# Mutating a minibinder against a DUF234 domain-containing protein

A tryptophan on a beta strand marked the heart of this site on the DUF234 domain-containing protein from an Anaerolineae bacterium. A 94-residue minibinder enclosed it between a helix and a strand.

Target sequence: MTYRPERVLPLIREGLRPFVGLTAFEELSRQWVAEQGRAGRLPFEPQDVGSHWSRRVQVDVVAVNWRERAILLGECKWGADRVRRDVIRNLLEEKTVRLLRDLTDAIGEGWTVHYAFFARAGFTDAACSLAQDHGVLSVDLDRLDRDLQTAGGVR

Starting binder: DPLTFDDMKEVVKAAMELAEEQGFDNYDFFLFFNERRDEDGDDDDEPRYFKVRLELGSPDNPDDRHDFFLAADDDKSPEEAFEALKELILEAKD

Backbone model:
């Protein structure tokens, strides 16, 4: 699914809007990473941006610099509620262990790992504080929209 | 119609099912999209492409790592894209 109106409009009319919205949000999140990376606003400049699957793990947004051995792992949250601190903590304590194990198997040891959350409804203050304490990028829809408009070279 | 990232996600999922059927205990798939817009910002000058990186079998063996590139602006169907990935998976089994 893409967010081209002529292709997705029939699916939206059939009540598939939540699926289409998540897919579009994931695509915009990948675009944000690519553009911020080219602008030098990420911890490293990605060579490749996309998604990853293994038998056990799926990563919505992945950005890799193979030469520098740096990777960014991003999770997209489309829900209507702000992302709370316990969601961030669960990523850091439980999902990160599983992701790193599989990714170490796929890309090897000695990689620098960065994390990002993309949340349509944003984050609670407590979630922002925990993310900042652990170097996790916290990107809400407003930031995504503003940064993508700026990257488009308006003016 | 050109292939989309969502089309390629479905191609990758089909390739994962094939890898499972072939008996691979471990596999990883990266799907990347390169949208080149350098030089004057003219989107028509550079082909856009997908890159699929496959790790099949042992993560320590570089021969188990493959890169596959596919132009995004072609009118290839998802089935045509899958056939190339299928060949890579079947060769890695042998």
């Amino acid at each position: 699914m893409t967010y081209r109106p002529e292709r997705v409009l029939p699916l939206i009319r059939e009540g598939l809007r939540p699926f289409v919205g998540l897919t579009a949000f994931e695509e915009l999140s990948r675009q944000w990473v690519a553009e911020q990376g080219r602008a030098g606003r990420l911890p490293f400049e990605p060579q490749d941006v996309g998604s990853h699957w293994s038998r056990r793990v799926q990563v919505d947004v992945v950005a890799v610099n193979w030469r520098e051995r740096a990777i960014l792992l991003g999770e997209c949250k489309w829900g209507a509620d702000r992302v709370r601190r316990d969601v961030i903590r669960n990523l850091l304590e439980e999902k990160t262990v599983r992701l790193l194990r599989d990714l170490t198997d796929a890309i090897g040891e000695g990689w620098t790992v960065h994390y990002a959350f993309f949340a349509r409804a944003g984050f609670t203050d407590a979630a922002c504080s925990l993310a900042q304490d652990h170097g996790v990028l916290s990107v809400d829809l407003d930031r995504l929209d503003r940064d993508l408009q700026t990257a488009g070279g308006v003016r | 119609d050109p292939l989309t990232f969502d089309d390629m996600k479905e191609v990758v999922k089909a390739a994962m099912e094939l890898a499972e059927e072939q008996g691979f205990d471990n596999y990883d798939f990266f799907l990347f999209f390169n949208e080149r817009r350098d030089e004057d910002g003219d989107d028509d000058d550079e082909p856009r492409y997908f890159k699929v990186r496959l790790e099949l079998g042992s993560p320590d063996n570089p021969d188990d790592r493959h890169d596959f590139f596919l132009a995004a602006d072609d009118d290839k169907s998802p089935e045509e894209a899958f056939e190339a990935l299928k060949e890579l998976i079947l060769e890695a089994k042998d």

Every structure here was modeled, and every binding outcome was computed rather than measured.

The tryptophan, target W53, touched K9, V12 and M16 of the binder's first helix and L31 of its first strand. That strand paired with the target's through backbone hydrogen bonds from binder F29, L31 and F33. Each trial mutated the parent sequence, meaning the best design up to that point, and was compared with it.

## Trial 1: D6→I

Binder D6, in the first helix, rested against target T23. Isoleucine there was predicted to destabilize the complex greatly. It still touched T23, so the effect may have come from beta branching, which suits helices poorly. Farther away, binder F30 lost contact with target W66.

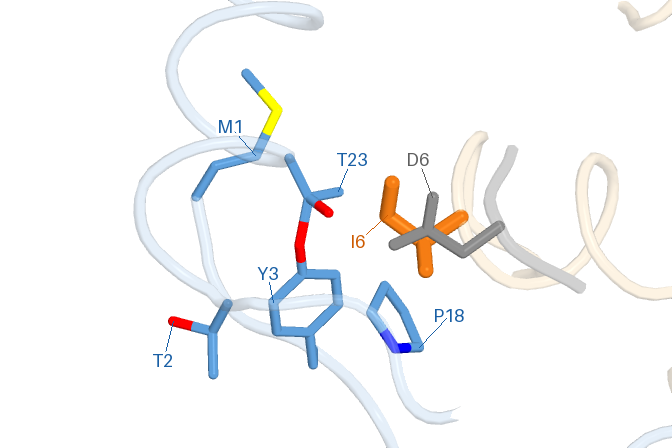
Binder D6→I, with the old side chain gray, the new one orange, and target residues including P18 and T23 blue. Here and below, any dashes link polar atoms that lie close in one sampled model; the description keeps to bonds found in a majority of the models.

## Trial 2: D6→L

Leucine replaced the same aspartate beside target T23. It was predicted to destabilize the complex, though less than isoleucine. The T23 contact again survived. Because leucine suits helices, branching alone could not explain both losses, and the position may prefer a small or acidic residue.

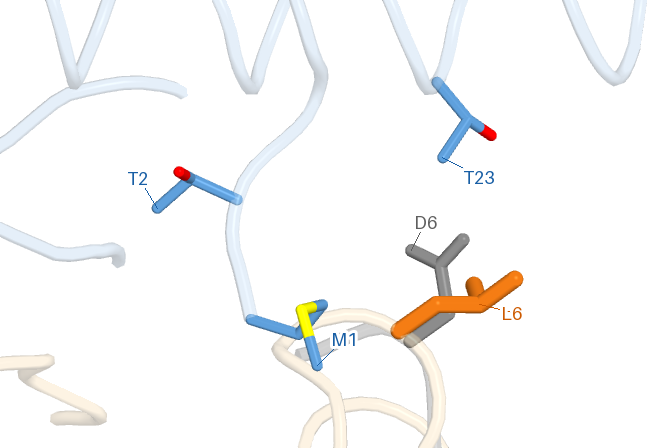
Binder D6→L near target M1, T2 and T23.

## Trial 3: E20→A/L31→F

Binder E20, in the first helix, formed a salt bridge with target R55, while binder L31 paired with the backbone of target S51 and touched W53. Together the mutations were predicted to destabilize the complex severely. No reliable binding arrangement emerged. Phenylalanine may have crowded the tryptophan, but neither mutation was tested alone.

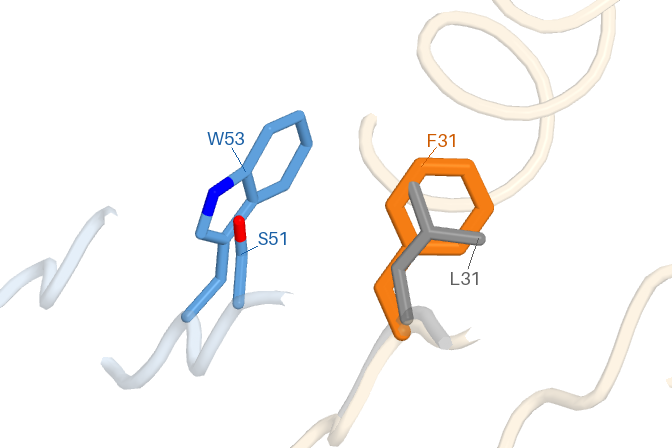
Binder L31→F beside target S51 and W53.

## Trial 4: E20→P/R53→V

This trial replaced binder E20, the partner of target R55, and second-strand R53, which lay against target W66. The predicted stability of the complex hardly moved, and the parent sequence stayed. Neither new residue held a consistent target contact, and binder F30 lost W66, suggesting that these interactions were dispensable.

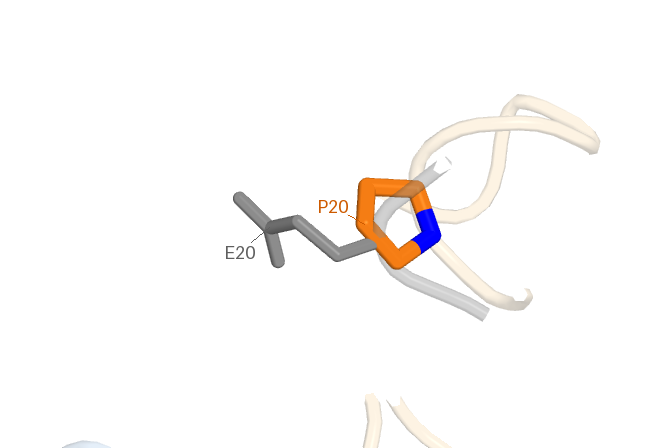
Binder E20→P, with the old binder superimposed on the new pose.

## Trial 5: L31→Q/R53→Y

Binder L31 and R53 each touched a target tryptophan, W53 and W66 respectively. Their replacement was predicted to destabilize the complex strongly, and the binder could not be placed with confidence. Polar glutamine probably made a poor cover for W53, although the tyrosine may have contributed.

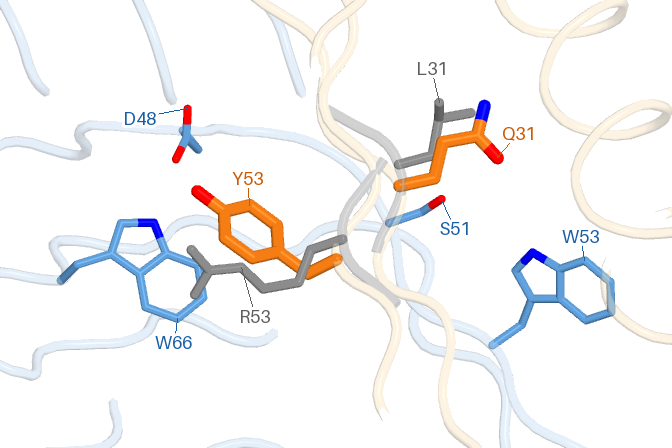
Binder L31→Q/R53→Y with target D48, S51, W53 and W66.

## Trial 6: F30→I

From the first strand, binder F30 reached target H52, V62, W66 and I107. This single mutation was predicted to destabilize the complex greatly. Isoleucine kept only the H52 contact. Hydrophobicity was apparently not enough, since the shorter, branched side chain could not span the patch as the ring had.

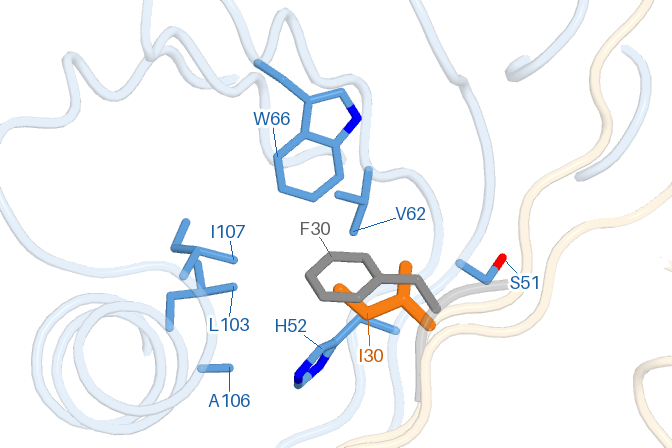
Binder F30→I among target H52, V62, W66 and I107.

## Trial 7: E20→D/N26→M

Binder E20 paired with target R55, and first-strand N26 grazed target R55, R56 and D105. The prediction was a sharply destabilized complex, with no dependable pose. Since E20 had been replaced without evident cost in trial 4, methionine in these polar surroundings was the likelier cause.

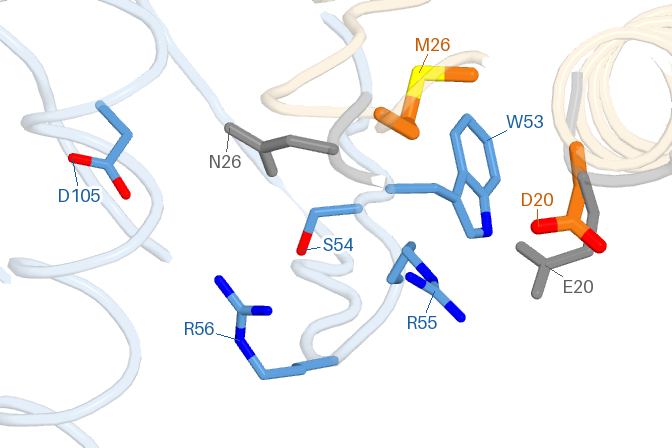
Binder E20→D/N26→M, overlaid on the earlier design's pose, near target R55, R56 and D105.

## Trial 8: F24→W/F30→I

Binder F24, in a loop, only brushed target R55, whereas binder F30 filled the patch around target V62. The pair was predicted to destabilize the complex heavily. Binder W24 gained a hydrogen bond to target R55 involving the backbone, and binder N26 bonded to target R56, but binder D28 lost target A106. The isoleucine again reached only target H52, which probably sufficed to explain the loss.

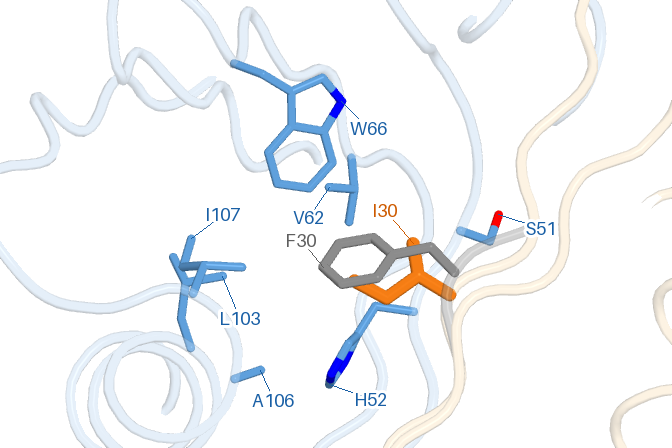
Binder F30→I with target H52, V62, W66 and A106.

## Trial 9: F24→L/Y27→N

Both binder rings lay near target R55, F24 marginally and first-strand Y27 in direct contact. Removing them was predicted to destabilize the complex greatly, leaving the binder's placement uncertain. Arginine often lies favorably against aromatic rings, so the loss of that surface may have mattered, though neither mutation was isolated.

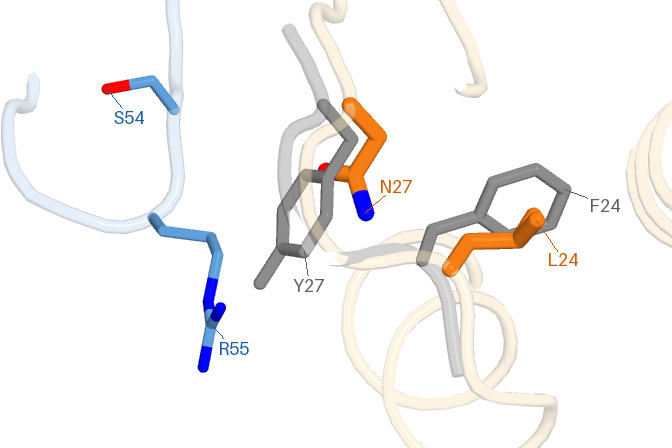
Binder F24→L/Y27→N, overlaid on the earlier design's pose, beside target S54 and R55.

## Trial 10: D28→S

Binder D28, in the first strand, hydrogen-bonded to target H52 and pressed against H52 and A106. Serine was predicted to stabilize the complex and entered the parent sequence. It retained only the hydrogen bond. A small hydroxyl plausibly supplied that bond without bringing negative charge near target D102.

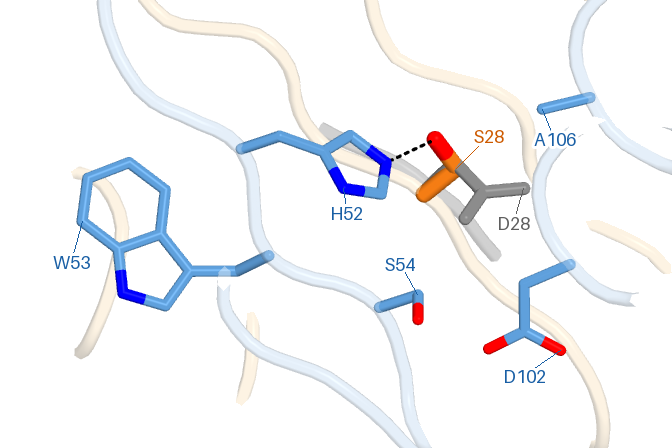
Binder D28→S near target H52, D102 and A106.

## Trial 11: F32→Y/R48→L

Binder F32, in the first strand, nestled among target D48, V49, V64 and W66, while binder R48, in a loop, skimmed target T2. The mutations were predicted to destabilize the complex severely. No trustworthy pose remained. Tyrosine's hydroxyl may have lacked room or a partner, though the loop mutation could also have hurt.

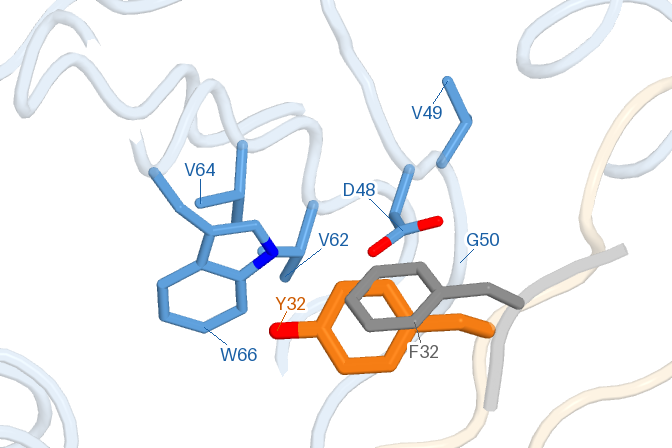
Binder F32→Y among target D48, V49, V64 and W66.

## Trial 12: D6→H/F32→D

Here binder D6, next to target T23, changed together with binder F32, which covered target V64 and its neighbors. A large destabilization of the complex was predicted. The histidine scarcely reached target T23, and the aspartate only grazed V49. Binder F30 acquired contacts with target D48, G50 and S51, while binder D25 and S28 lost their hydrogen bonds. A carboxylate probably suited the largely hydrophobic patch badly, but position 6 had also proved sensitive.

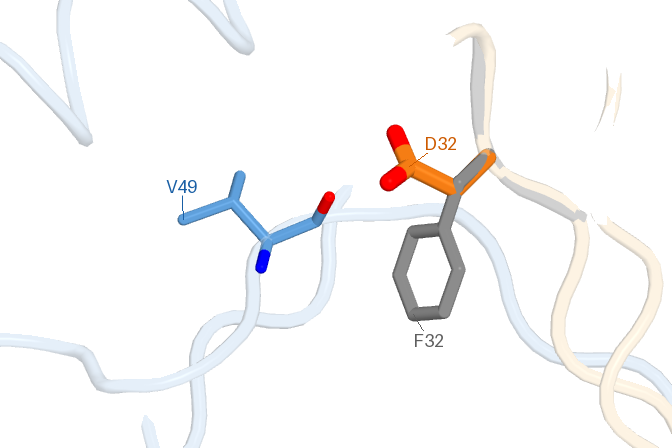
Binder F32→D near target V49, with the old binder superimposed on the new pose.

## Trial 13: R37→P/E39→P

Neither of these binder loop residues touched the target consistently. The prolines were predicted to leave the complex about as stable as before and were not kept. They made no lasting contact either, and any stiffening of the loop apparently mattered little.

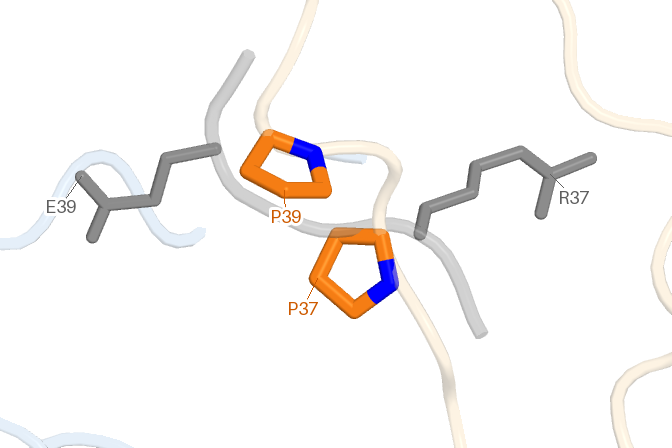
Binder R37→P/E39→P, with the old binder superimposed on the new pose.

## Trial 14: E55→T/R65→L

Binder E55, in the second strand, touched target A106, whose backbone accepted a hydrogen bond from binder R65 in the third. The combination was predicted to stabilize the complex, and both mutations joined the parent sequence.

The threonine kept the A106 contact, and the leucine settled against target I107. Binder N26 gained hydrogen bonds to target R56 and D105, binder S28 traded its bond to target H52 for contact with D102, and binder F30 lost target I107. Uncharged side chains likely suited this nonpolar part of the target helix, although the credit could not be divided between them.

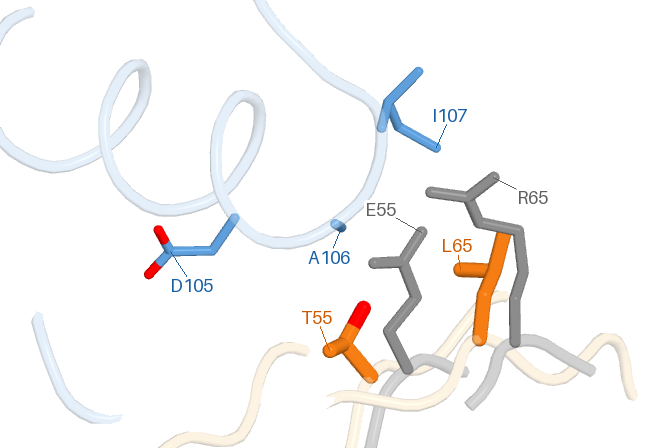
Binder E55→T/R65→L beside target D105, A106 and I107.

## Trial 15: E20→D

This mutation shortened the binder's salt-bridge partner for target R55. It was predicted neither to stabilize nor to destabilize the complex appreciably, and was not adopted. Aspartate preserved the bridge, although binder D25 lost its backbone hydrogen bond to R55. That tolerance again implicated N26→M in trial 7, albeit in a different parent sequence.

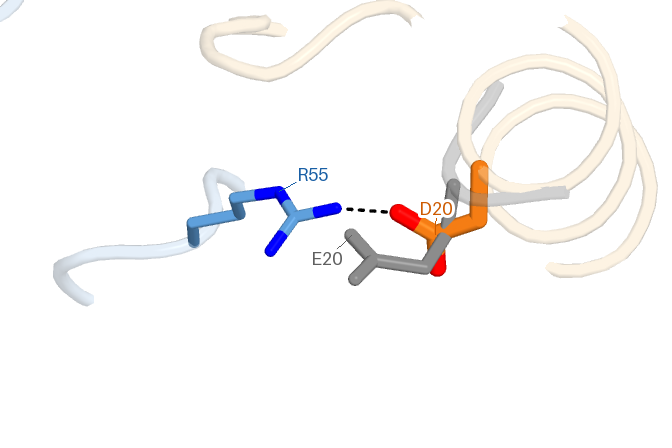
Binder E20→D beside target R55.

## Trial 16: D25→T

Binder D25 began the first strand and shared a backbone hydrogen bond with target R55. Predicted stability was essentially unchanged, so the parent sequence stood. Threonine kept the bond, which presumably did not need the acidic side chain. Elsewhere, gains such as binder R53 meeting target I107 may have offset losses such as the bond from binder N26 to target D105.

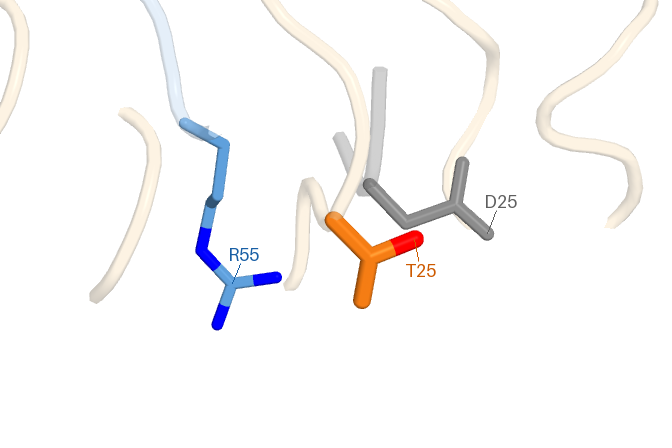
Binder D25→T beside target R55.

## Trial 17: Y27→F/L90→K

Binder Y27 lay against target R55 and paired with its backbone, while binder L90, in the second helix, had no regular target contact. These mutations were predicted to destabilize the complex. Phenylalanine still touched R55 but lost the backbone pairing, and binder N26 lost its bond to target R56. The lysine did not engage the target. The missing hydroxyl may have shifted the strand, or lysine may have disturbed the binder's own fold.

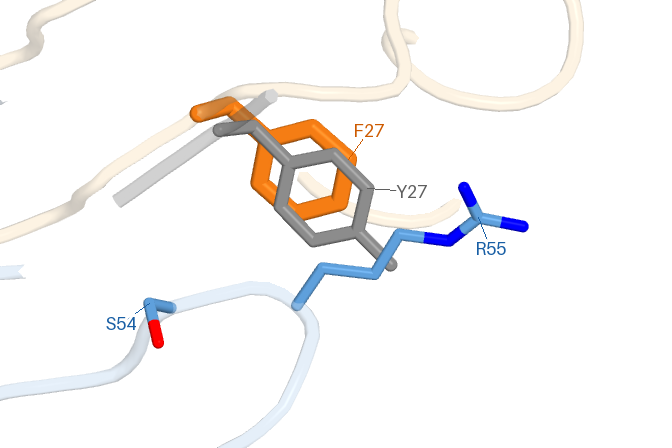
Binder Y27→F near target S54 and R55.

## Trial 18: F32→R/R37→Q

Binder F32 contacted target D48, V49, G50, V64 and W66, and binder R37 by now formed a salt bridge with target E35, close to the like-charged R38. Replacing both was predicted to destabilize the complex greatly. The binder shifted, the new arginine held only D48 through packing and a salt bridge, and glutamine found no stable partner. The new charge pair probably could not repay the lost aromatic packing, though losing E35 may have added to the cost.

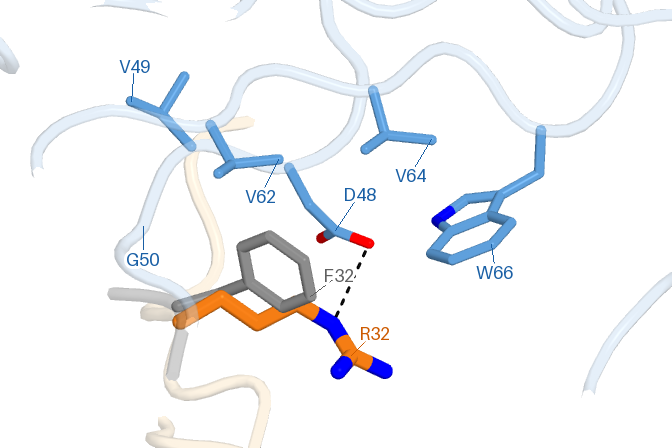
Binder F32→R among target D48, V49, V64 and W66.

## The resulting design

The best design came from trial 14 and carried D28→S/E55→T/R65→L. Relative to the starting binder, these mutations were predicted to stabilize the complex greatly, and the interface was modeled with confidence.

Final binder: DPLTFDDMKEVVKAAMELAEEQGFDNYSFFLFFNERRDEDGDDDDEPRYFKVRLTLGSPDNPDDLHDFFLAADDDKSPEEAFEALKELILEAKD

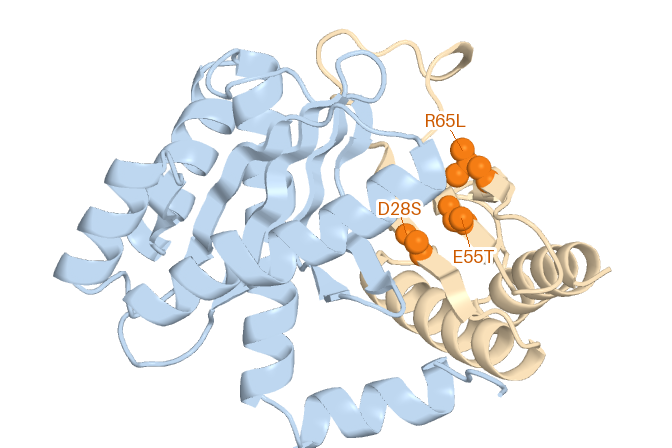
The whole final complex, with the target pale blue, the binder pale orange and the D28→S/E55→T/R65→L side chains as orange spheres.

## What this target wants from a binder

The predictions favored a binder strand paired with target V49 through R55, with hydrophobic side chains on both faces. On one face, binder L31 joined the helix in covering target W53. On the other, binder F30 and F32 covered the patch around target V62, V64 and W66. The evidence was clearest for F30, since L31 and F32 changed only alongside other residues.

Around this core, the predictions favored small, neutral serine at binder position 28 and the uncharged pair T55 and L65 against target A106 and I107. They also supported keeping binder D6 and, less certainly, polar N26 and aromatic Y27. Binder positions 20, 25, 37, 39 and 53 tolerated some substitutions without predicted benefit.

The choices to avoid in the binder were isoleucine at position 30 and large aliphatic residues at 6, and probably also polar or bulkier residues at 31 and a hydroxyl or either charge at 32.